Student: A tyrosine on the target lies between a hydrophobic patch and a spread of acidic side chains. How does a binder fit around it? The target is an AcrR family DNA-binding transcriptional regulator from Tindallia.

Its sequence: MDAVAQEAEISKGGLLHYFKSKEALVKAMVEYTSESYREGVEQRVAHEELEKGMWTRSLIAETFEQAYDEEELNASFLMAVAMKPELLEPIKNAYKHWQQKIEKDGLDPIEASILRLAIDGLWMNKLMGLYQFDESLLHHVYERMIQKTMMMKPAIEEKKEEETKDE

The starting minibinder, 77 residues long: SAEEENNRQVEALIAAAREMLAMPDSKEQFFVVAFLVKRIKLALRDQPLTPEQRAELESLKARLKAKRRRIYDMMMQ

Folding the sequences together gives this model.
Amino acid sequence: MDAVAQEAEISKGGLLHYFKSKEALVKAMVEYTSESYREGVEQRVAHEELEKGMWTRSLIAETFEQAYDEEELNASFLMAVAMKPELLEPIKNAYKHWQQKIEKDGLDPIEASILRLAIDGLWMNKLMGLYQFDESLLHHVYERMIQKTMMMKPAIEEKKEEETKDE
Amino acid sequence: SAEEENNRQVEALIAAAREMLAMPDSKEQFFVVAFLVKRIKLALRDQPLTPEQRAELESLKARLKAKRRRIYDMMMQ
């Protein structure tokens, strides 16, 4: 089983261990989900060409991807809330970390926080099955969010000298 | 060369995915399966792939996601 062992070395730890309880399993799922999200964000940041807003854009992109691909792993969040809220501690630590990043991302921290809250809402909506958004709308919402991270300077009013035309 | 190393990594990933899919479902596989799905998604996004490699990775990803769902259901019993 060399190929599987080689690939698994990156995420070593409890991969081949039995879990003693559902609580231990849910804890491991929460931890894995948080770490997977962090890795995805950091990898996106490493490929960003524009430093300004790179964390916020990467969080947006990763959240849109995970909301539709990781249902079982995302469900661990709801299980933790229902079983024992202390199991959410790794997620709380991750959220603190992300907030610190976006507040220092070269964007208006208010606008960046609005975008963070919006993607949290998207994620929660998908997780709970509250509303099936149209795919075209989601694509345009995604594009608009990305555009906002590019538009961080106030519009600079260009001073125009009036040409003397009346005489 | 960097191209030869990239191809070896992609082929190793394909081989690992095939081996995992050949194993009967078991609870201890969950995180390895989840890890392999993640690696395949990254390869499809970021790696130069032949059309054959891309088609194989897409097929393997779908099958691994189905296996992940089955194992998840086993674990939640």
């Amino acid at each position: 089983m060399d190929a599987v062992a080689q690939e698994a070395e990156i995420s070593k730890g409890g991969l081949l261990h039995y879990f003693k309880s559902k609580e231990a399993l849910v804890k491991a799922m929460v931890e894995y989900t948080s770490e997977s999200y962090r890795e995805g964000v950091e990898q996106r940041v490493a490929h960003e060409e524009l430093e300004k807003g790179m964390w916020t854009r990467s969080l947006i992109a990763e959240t849109f991807e995970q909301a539709y691909d990781e249902e079982e792993l995302n469900a661990s969040f709801l299980m933790a809330v229902a079983m024992k809220p202390e199991l959410l501690e790794p997620i709380k630590n991750a959220y603190k970390h992300w907030q610190q990043k976006i507040e220092k991302d070269g964007l208006d921290p208010i606008e960046a926080s609005i975008l963070r809250l919006a993607i949290d809402g998207l994620w929660m909506n998908k997780l709970m099955g509250l509303y099936q958004f149209d795919e075209s709308l989601l694509h345009h919402v995604y594009e608009r969010m990305i555009q906002k991270t590019m538009m961080m300077k106030p519009a600079i009013e260009e001073k125009k000298e009036e040409e003397t035309k009346d005489e | 060369s960097a191209e030869e190393e990239n191809n070896r990594q992609v082929e190793a990933l394909i081989a690992a995915a095939r081996e995992m899919l050949a194993m009967p479902d078991s609870k201890e596989q969950f995180f390895v399966v989840a890890f392999l799905v993640k690696r395949i998604k990254l390869a499809l996004r970021d790696q130069p792939l032949t059309p054959e490699q891309r088609a194989e990775l897409e097929s393997l990803k779908a099958r691994l996601k189905a296996k992940r769902r089955r194992i998840y259901d086993m674990m939640m019993q």

Tutor: That is the target's Tyr32, and the binder's second helix lies against it. The first helix meets the target's N-terminal end, while the third reaches from target Leu25 and Met29 to the acidic Asp69, Glu70 and Glu72. All structures and binding effects here are computed, so read them as predictions rather than measurements. Each variant is built on and compared with the reference, the best design so far.

Student: What does glutamate in place of the binder's Arg68 do to binding?

Tutor: Predicted binding becomes weaker. From the third helix, Arg68 forms salt bridges with target Glu70 and Glu72 and a hydrogen bond to the Asp69 backbone. The variant cannot be placed reliably, but an acid would probably be repelled here.

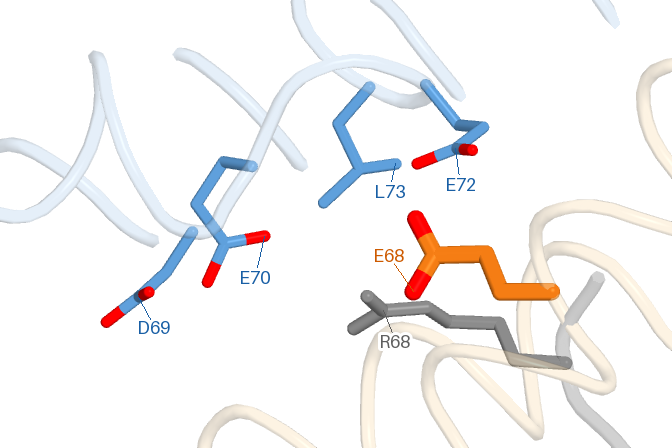
Glutamate (orange) in place of binder Arg68 (gray), with target Asp69, Glu70 and Glu72 in blue. The close-ups each come from a single predicted structure, whose polar contacts are dashed; a bond that most other predictions lack is treated as absent in the text.

Student: With phenylalanine in place of Ala16 and leucine in place of Glu19, how does the binder compare?

Tutor: It is predicted to bind worse than the reference. In the first helix, Ala16 rests against target Ala3 and Val4, and Glu19 against Met1. Phenylalanine may be too bulky, but no dependable pose emerges, and either substitution could be responsible.

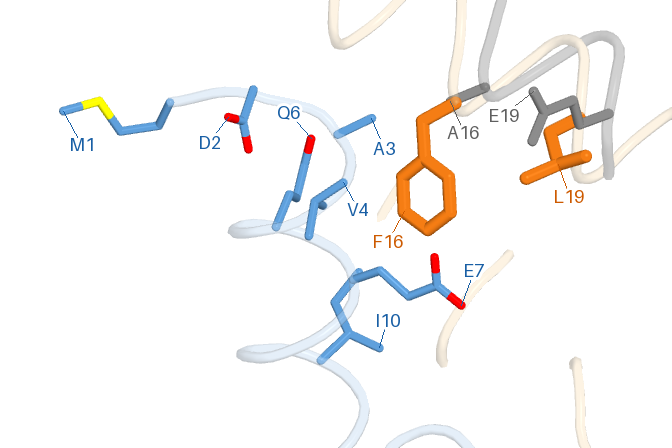
Phenylalanine and leucine in place of binder Ala16 and Glu19, with target Met1, Ala3 and Val4.

Student: Would alanine in place of Lys38, with lysine in place of Arg68, make a stronger or weaker binder?

Tutor: Weaker, by prediction. Lys38, in the second helix, hydrogen-bonds to target Ser36, which alanine's side chain cannot do. Lysine at 68 keeps the charge but lacks arginine's broad hydrogen-bonding group. Either loss might matter, and the variant's placement is uncertain.

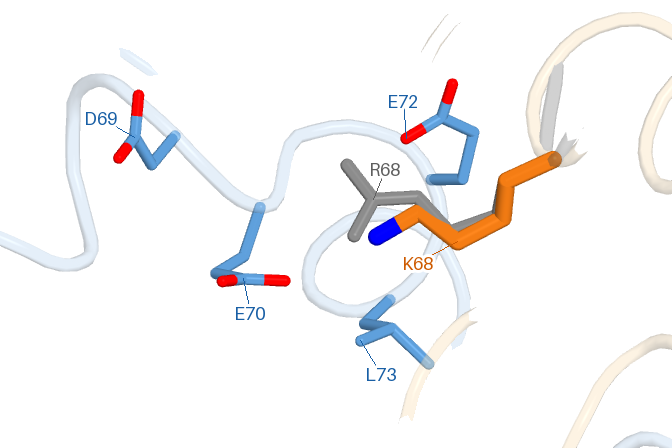
Lysine in place of binder Arg68, laid onto the earlier pose, with target Asp69, Glu70 and Glu72.

Student: So if I put tryptophan in place of the binder's Met76, does binding go down?

Tutor: No, predicted binding holds steady. Like methionine, this third-helix tryptophan touches target Leu25 and Met79, and it also reaches Lys22. Elsewhere some contacts form while others go, including the salt bridge from binder Arg45 to target Glu65, so the effects may cancel. Met76 stays.

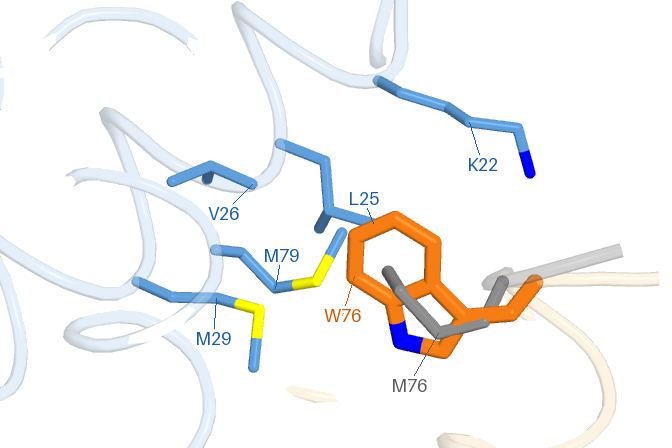
Tryptophan in place of binder Met76, with target Lys22, Leu25 and Met79.

Student: What consequence does leucine in place of the binder's Ala15 have?

Tutor: Essentially none for predicted binding. This first-helix alanine only grazes target Ala3. The variant's pose is uncertain, so I cannot say what leucine touches, and it is not carried forward.

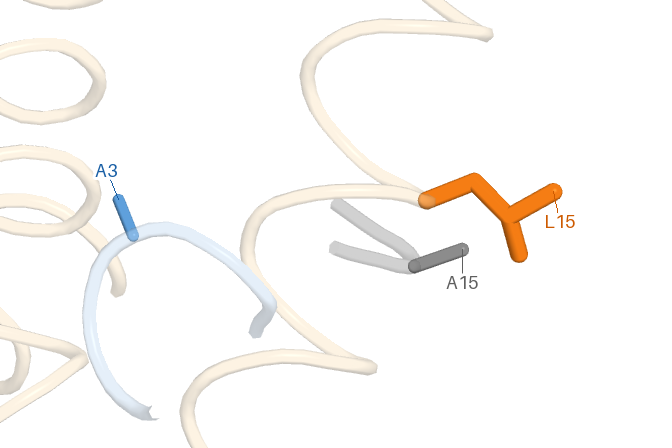
Leucine in place of binder Ala15, with target Ala3.

Student: How does the binder compare with methionine in place of Leu13?

Tutor: It is expected to bind comparably. Leu13, also in the first helix, hardly reaches target Glu7, and methionine finds no lasting partner. The position seems peripheral, and leucine stays.

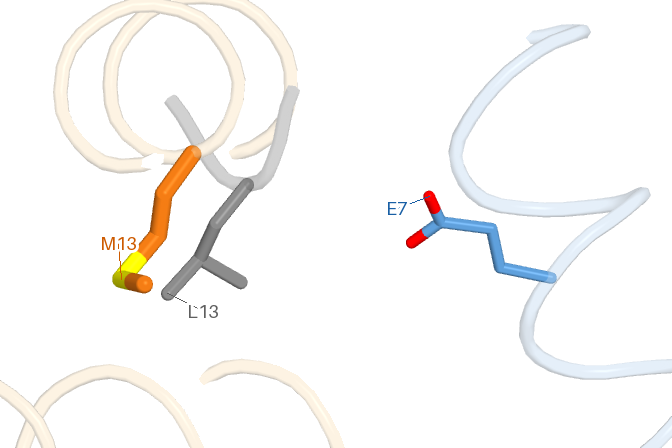
Methionine in place of binder Leu13, with target Glu7.

Student: Would you call the binder stronger or weaker with valine in place of Arg68?

Tutor: Weaker, as modelled. There is no trustworthy pose to inspect, but a short, uncharged valine cannot reproduce arginine's salt bridges to target Glu70 and Glu72. Its branching also suits a helix less well.

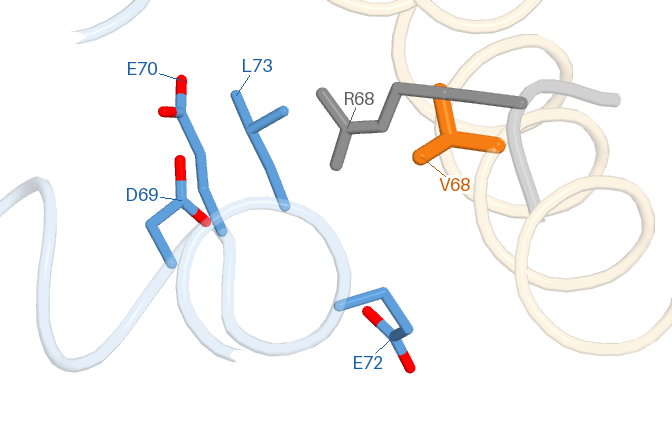
Valine in place of binder Arg68, with target Asp69, Glu70 and Glu72.

Student: If the binder has serine in place of Lys38 and histidine in place of Tyr72, does binding go down?

Tutor: Yes, it is predicted to drop. Binder Tyr72, in the third helix, lies against target Met29, Glu72 and Met79. Histidine is smaller and more polar, and serine may fall short of target Ser36, which lysine reaches. The new contacts are unresolved, and the effects cannot be separated.

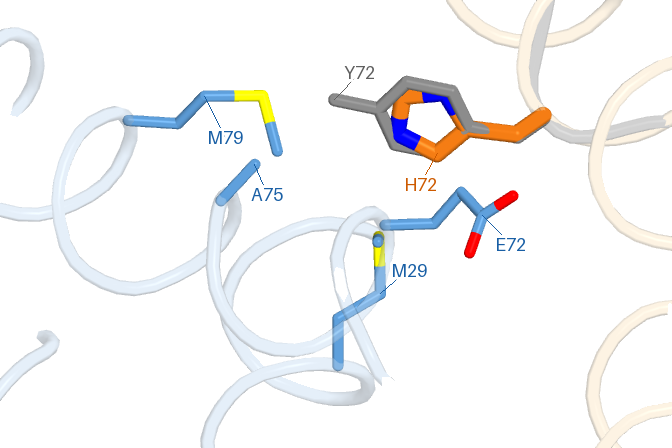
Histidine in place of binder Tyr72, laid onto the earlier pose, with target Met29, Glu72 and Met79.

Student: What does arginine in place of the binder's Phe35 do?

Tutor: Predicted binding becomes much stronger. In the second helix, phenylalanine sits against the polar target residues Glu7 and Ser11. Arginine keeps the Glu7 contact and the backbone hydrogen bond to target Tyr32, and adds a salt bridge with target Glu39. A positive charge probably suits these acidic surroundings better than a nonpolar ring. This variant becomes the reference.

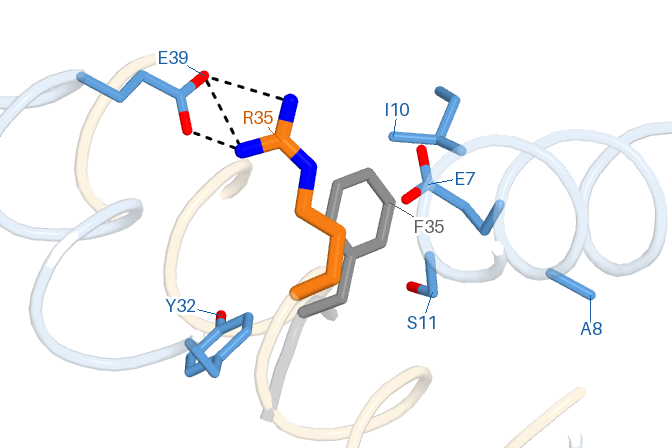
Arginine in place of binder Phe35, with target Glu7, Ser11, Tyr32 and Glu39.

Student: With valine in place of Leu36, how does the binder compare with that reference?

Tutor: Its computed binding is comparable. Leu36, in the second helix, touches target Glu7, whereas valine makes no consistent contact. That packing apparently contributes little, and Leu36 stays.

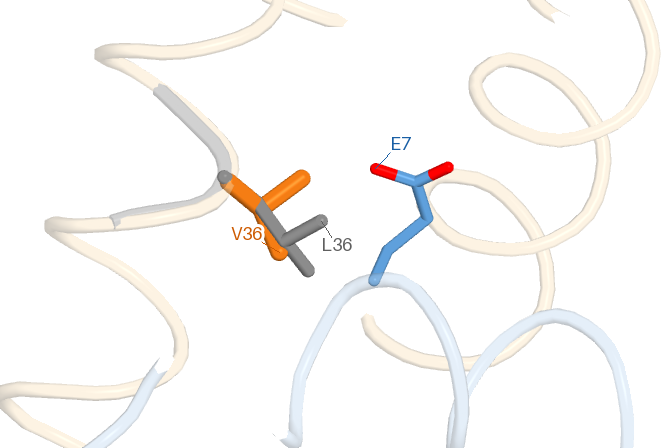
Valine in place of binder Leu36, with target Glu7.

Student: Would methionine in place of Arg68 give a stronger or weaker binder?

Tutor: Weaker, in the prediction. Methionine settles against target Glu72 and Leu73, but the salt bridges and the hydrogen bond to Asp69 disappear. Since glutamate and valine also fare worse, arginine's charge and hydrogen bonding probably matter more than filling the space.

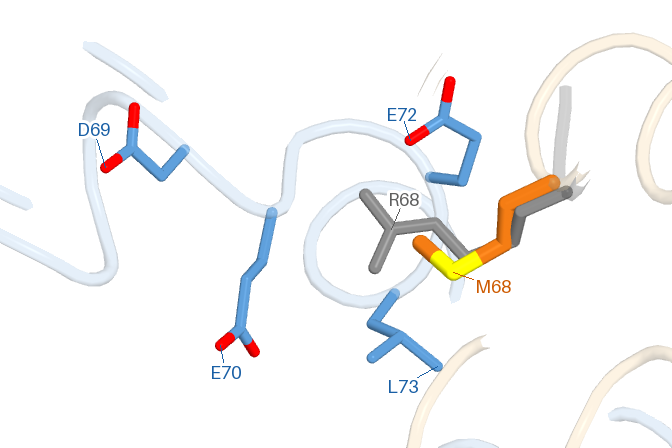
Methionine in place of binder Arg68, with target Asp69, Glu70, Glu72 and Leu73.

Student: So if I introduce tyrosine in place of the binder's Phe31, does binding go down?

Tutor: Yes, predicted binding drops sharply. From the second helix, Phe31 nestles among target Phe19, Leu25, Ala28, Met29 and Tyr32. Tyrosine touches only Ile10 and Tyr32. Its hydroxyl is probably hard to accommodate in that hydrophobic pocket, where it would need both room and a hydrogen-bonding partner.

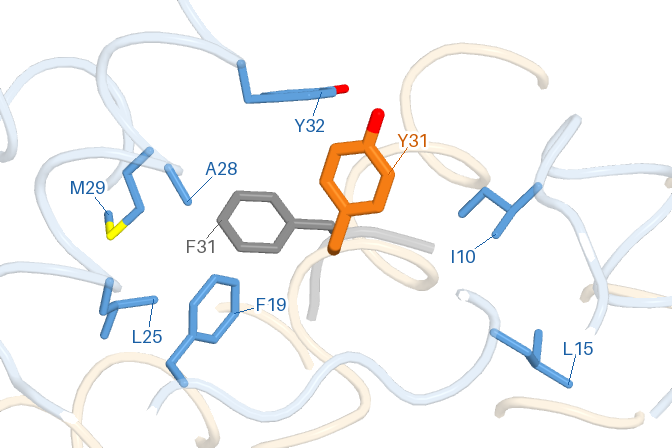
Tyrosine in place of binder Phe31, with target Ile10, Phe19, Leu25, Met29 and Tyr32.

Student: And what is the consequence of methionine in place of Phe31?

Tutor: Modelled binding becomes weaker, though less severely. Methionine keeps target Phe19 and Tyr32 but loses Leu25, Ala28 and Met29. The pocket seems to need the shape of the phenyl ring as well as its nonpolar character.

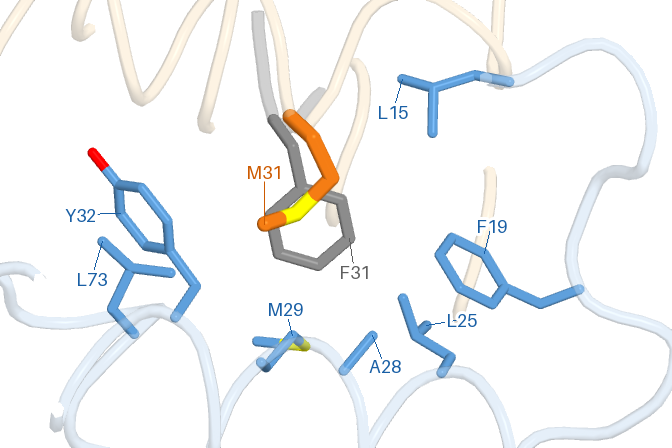
Methionine in place of binder Phe31, with target Phe19, Leu25, Ala28, Met29 and Tyr32.

Student: How does the binder compare with glutamate in place of Tyr72?

Tutor: It is predicted to bind far worse. In the reference, the ring covers target Met29 and Glu72. The variant has no reliable pose, but it plausibly loses that packing while bringing a negative charge up to the target's own Glu72.

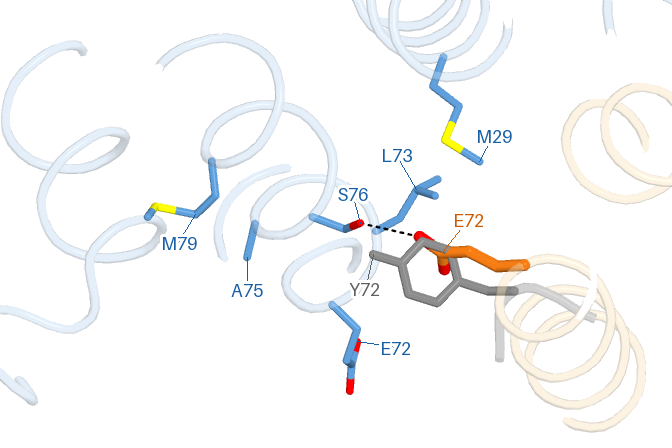
Glutamate in place of binder Tyr72, with target Met29, Glu72 and Met79.

Student: Would proline in place of Ala34 make the binder stronger or weaker?

Tutor: Much weaker, by prediction. Ala34 lies against target Tyr32 and hydrogen-bonds to it through the backbone. Proline touches Tyr32 and Leu73 but loses that bond, and binder Phe31 parts from target Met29. Lacking an amide hydrogen, proline probably distorts the second helix.

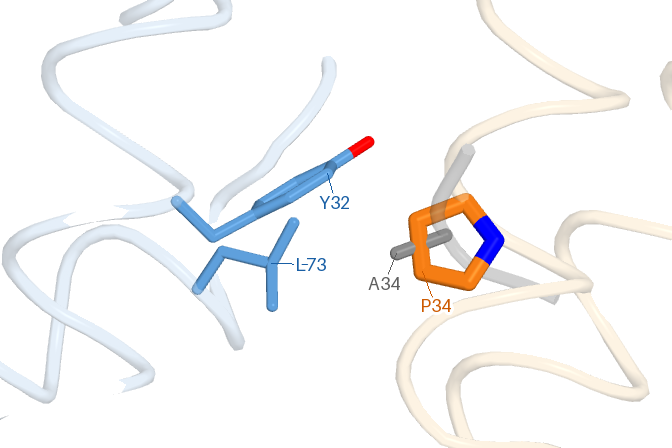
Proline in place of binder Ala34, with target Tyr32 and Leu73.

Student: If I give the binder alanine in place of Val32 and proline in place of Lys38, does binding fall?

Tutor: Yes, computed binding falls. Alanine loses valine's contacts with target Glu7 and Ala8. Proline merely brushes target Tyr32, giving up lysine's hydrogen bond to Ser36 and its salt bridge, in this reference, with Glu62. The binder also shifts on the target. Proline may disturb the second helix, but this pair does not isolate it.

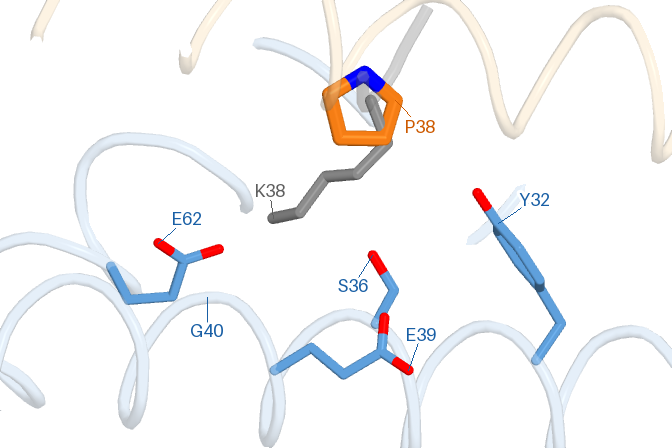
Proline in place of binder Lys38, with target Tyr32, Ser36 and Glu62.

Student: What happens to the binder with lysine in place of Arg39 and tyrosine in place of Asp46?

Tutor: Predicted binding becomes much stronger. Both sit in the second helix. Lys39 keeps arginine's salt bridge to target Glu7, and adds a hydrogen bond to its backbone, contact with Ala8 and a salt bridge to Glu9. Where aspartate touches only target His47, Tyr46 also lies along Gln43 and hydrogen-bonds to the Arg44 backbone. Better charge pairing and broader packing may both help, but neither substitution earns the credit alone. Both enter the new reference.

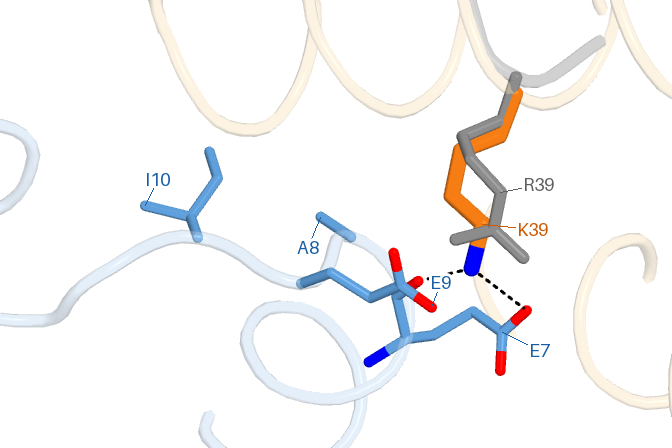
Lysine in place of binder Arg39, with target Glu7, Ala8 and Glu9.

Student: With only alanine in place of Val32, how does the binder compare?

Tutor: It is expected to bind comparably. Valine now touches target Ile10, and alanine has no stable contact, so that packing looks dispensable. This points toward proline as the trouble in the earlier pair, although the reference has since changed. Val32 stays.

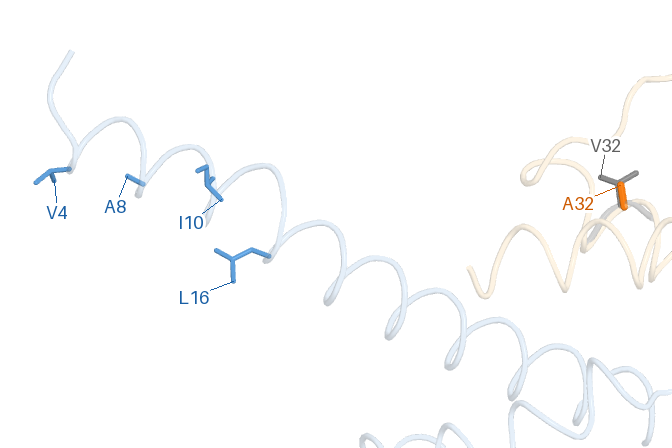
Alanine in place of binder Val32, with target Ala8 and Ile10.

Student: Which design comes out best overall?

Tutor: The one with arginine in place of Phe35, lysine in place of Arg39 and tyrosine in place of Asp46. It is predicted to bind far better than the start, with a confidently modelled interface.

Its sequence: SAEEENNRQVEALIAAAREMLAMPDSKEQFFVVARLVKKIKLALRYQPLTPEQRAELESLKARLKAKRRRIYDMMMQ

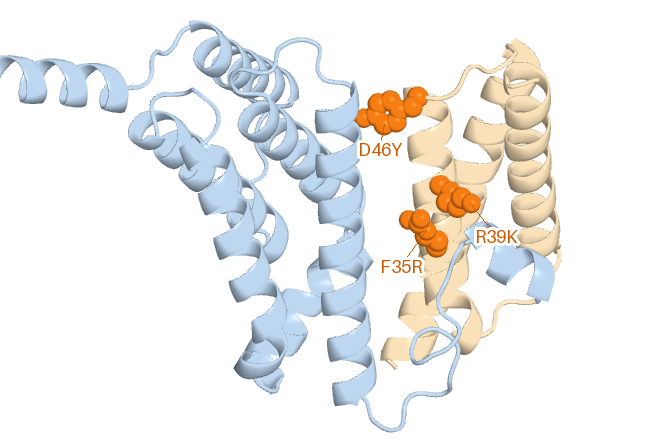
The final complex, with the target pale blue, the binder pale orange and side chains that differ from the start as orange spheres.

Student: So what does this target want from a binder?

Tutor: The predictions favor a close-fitting hydrophobic core flanked by positive charges. On the binder, that means phenylalanine at 31 in the pocket beside target Tyr32, a helix-friendly alanine at 34, and tyrosine at 72 over target Met29. Around them, they favor arginine at 35 toward target Glu9 and Glu39, and arginine at 68 toward target Glu70 and Glu72. Binder Lys39 and Tyr46 are favored as a pair. Lys38 looks worth keeping, though it only ever changes alongside another residue.

Binder positions 13, 15, 32, 36 and 76 tolerate the substitutions discussed without a predicted gain. The predictions argue against proline in the second helix, a hydroxyl or flexible chain in the Phe31 pocket, a nonpolar residue at 68, and an acid at 68 or 72, where the target is already negatively charged.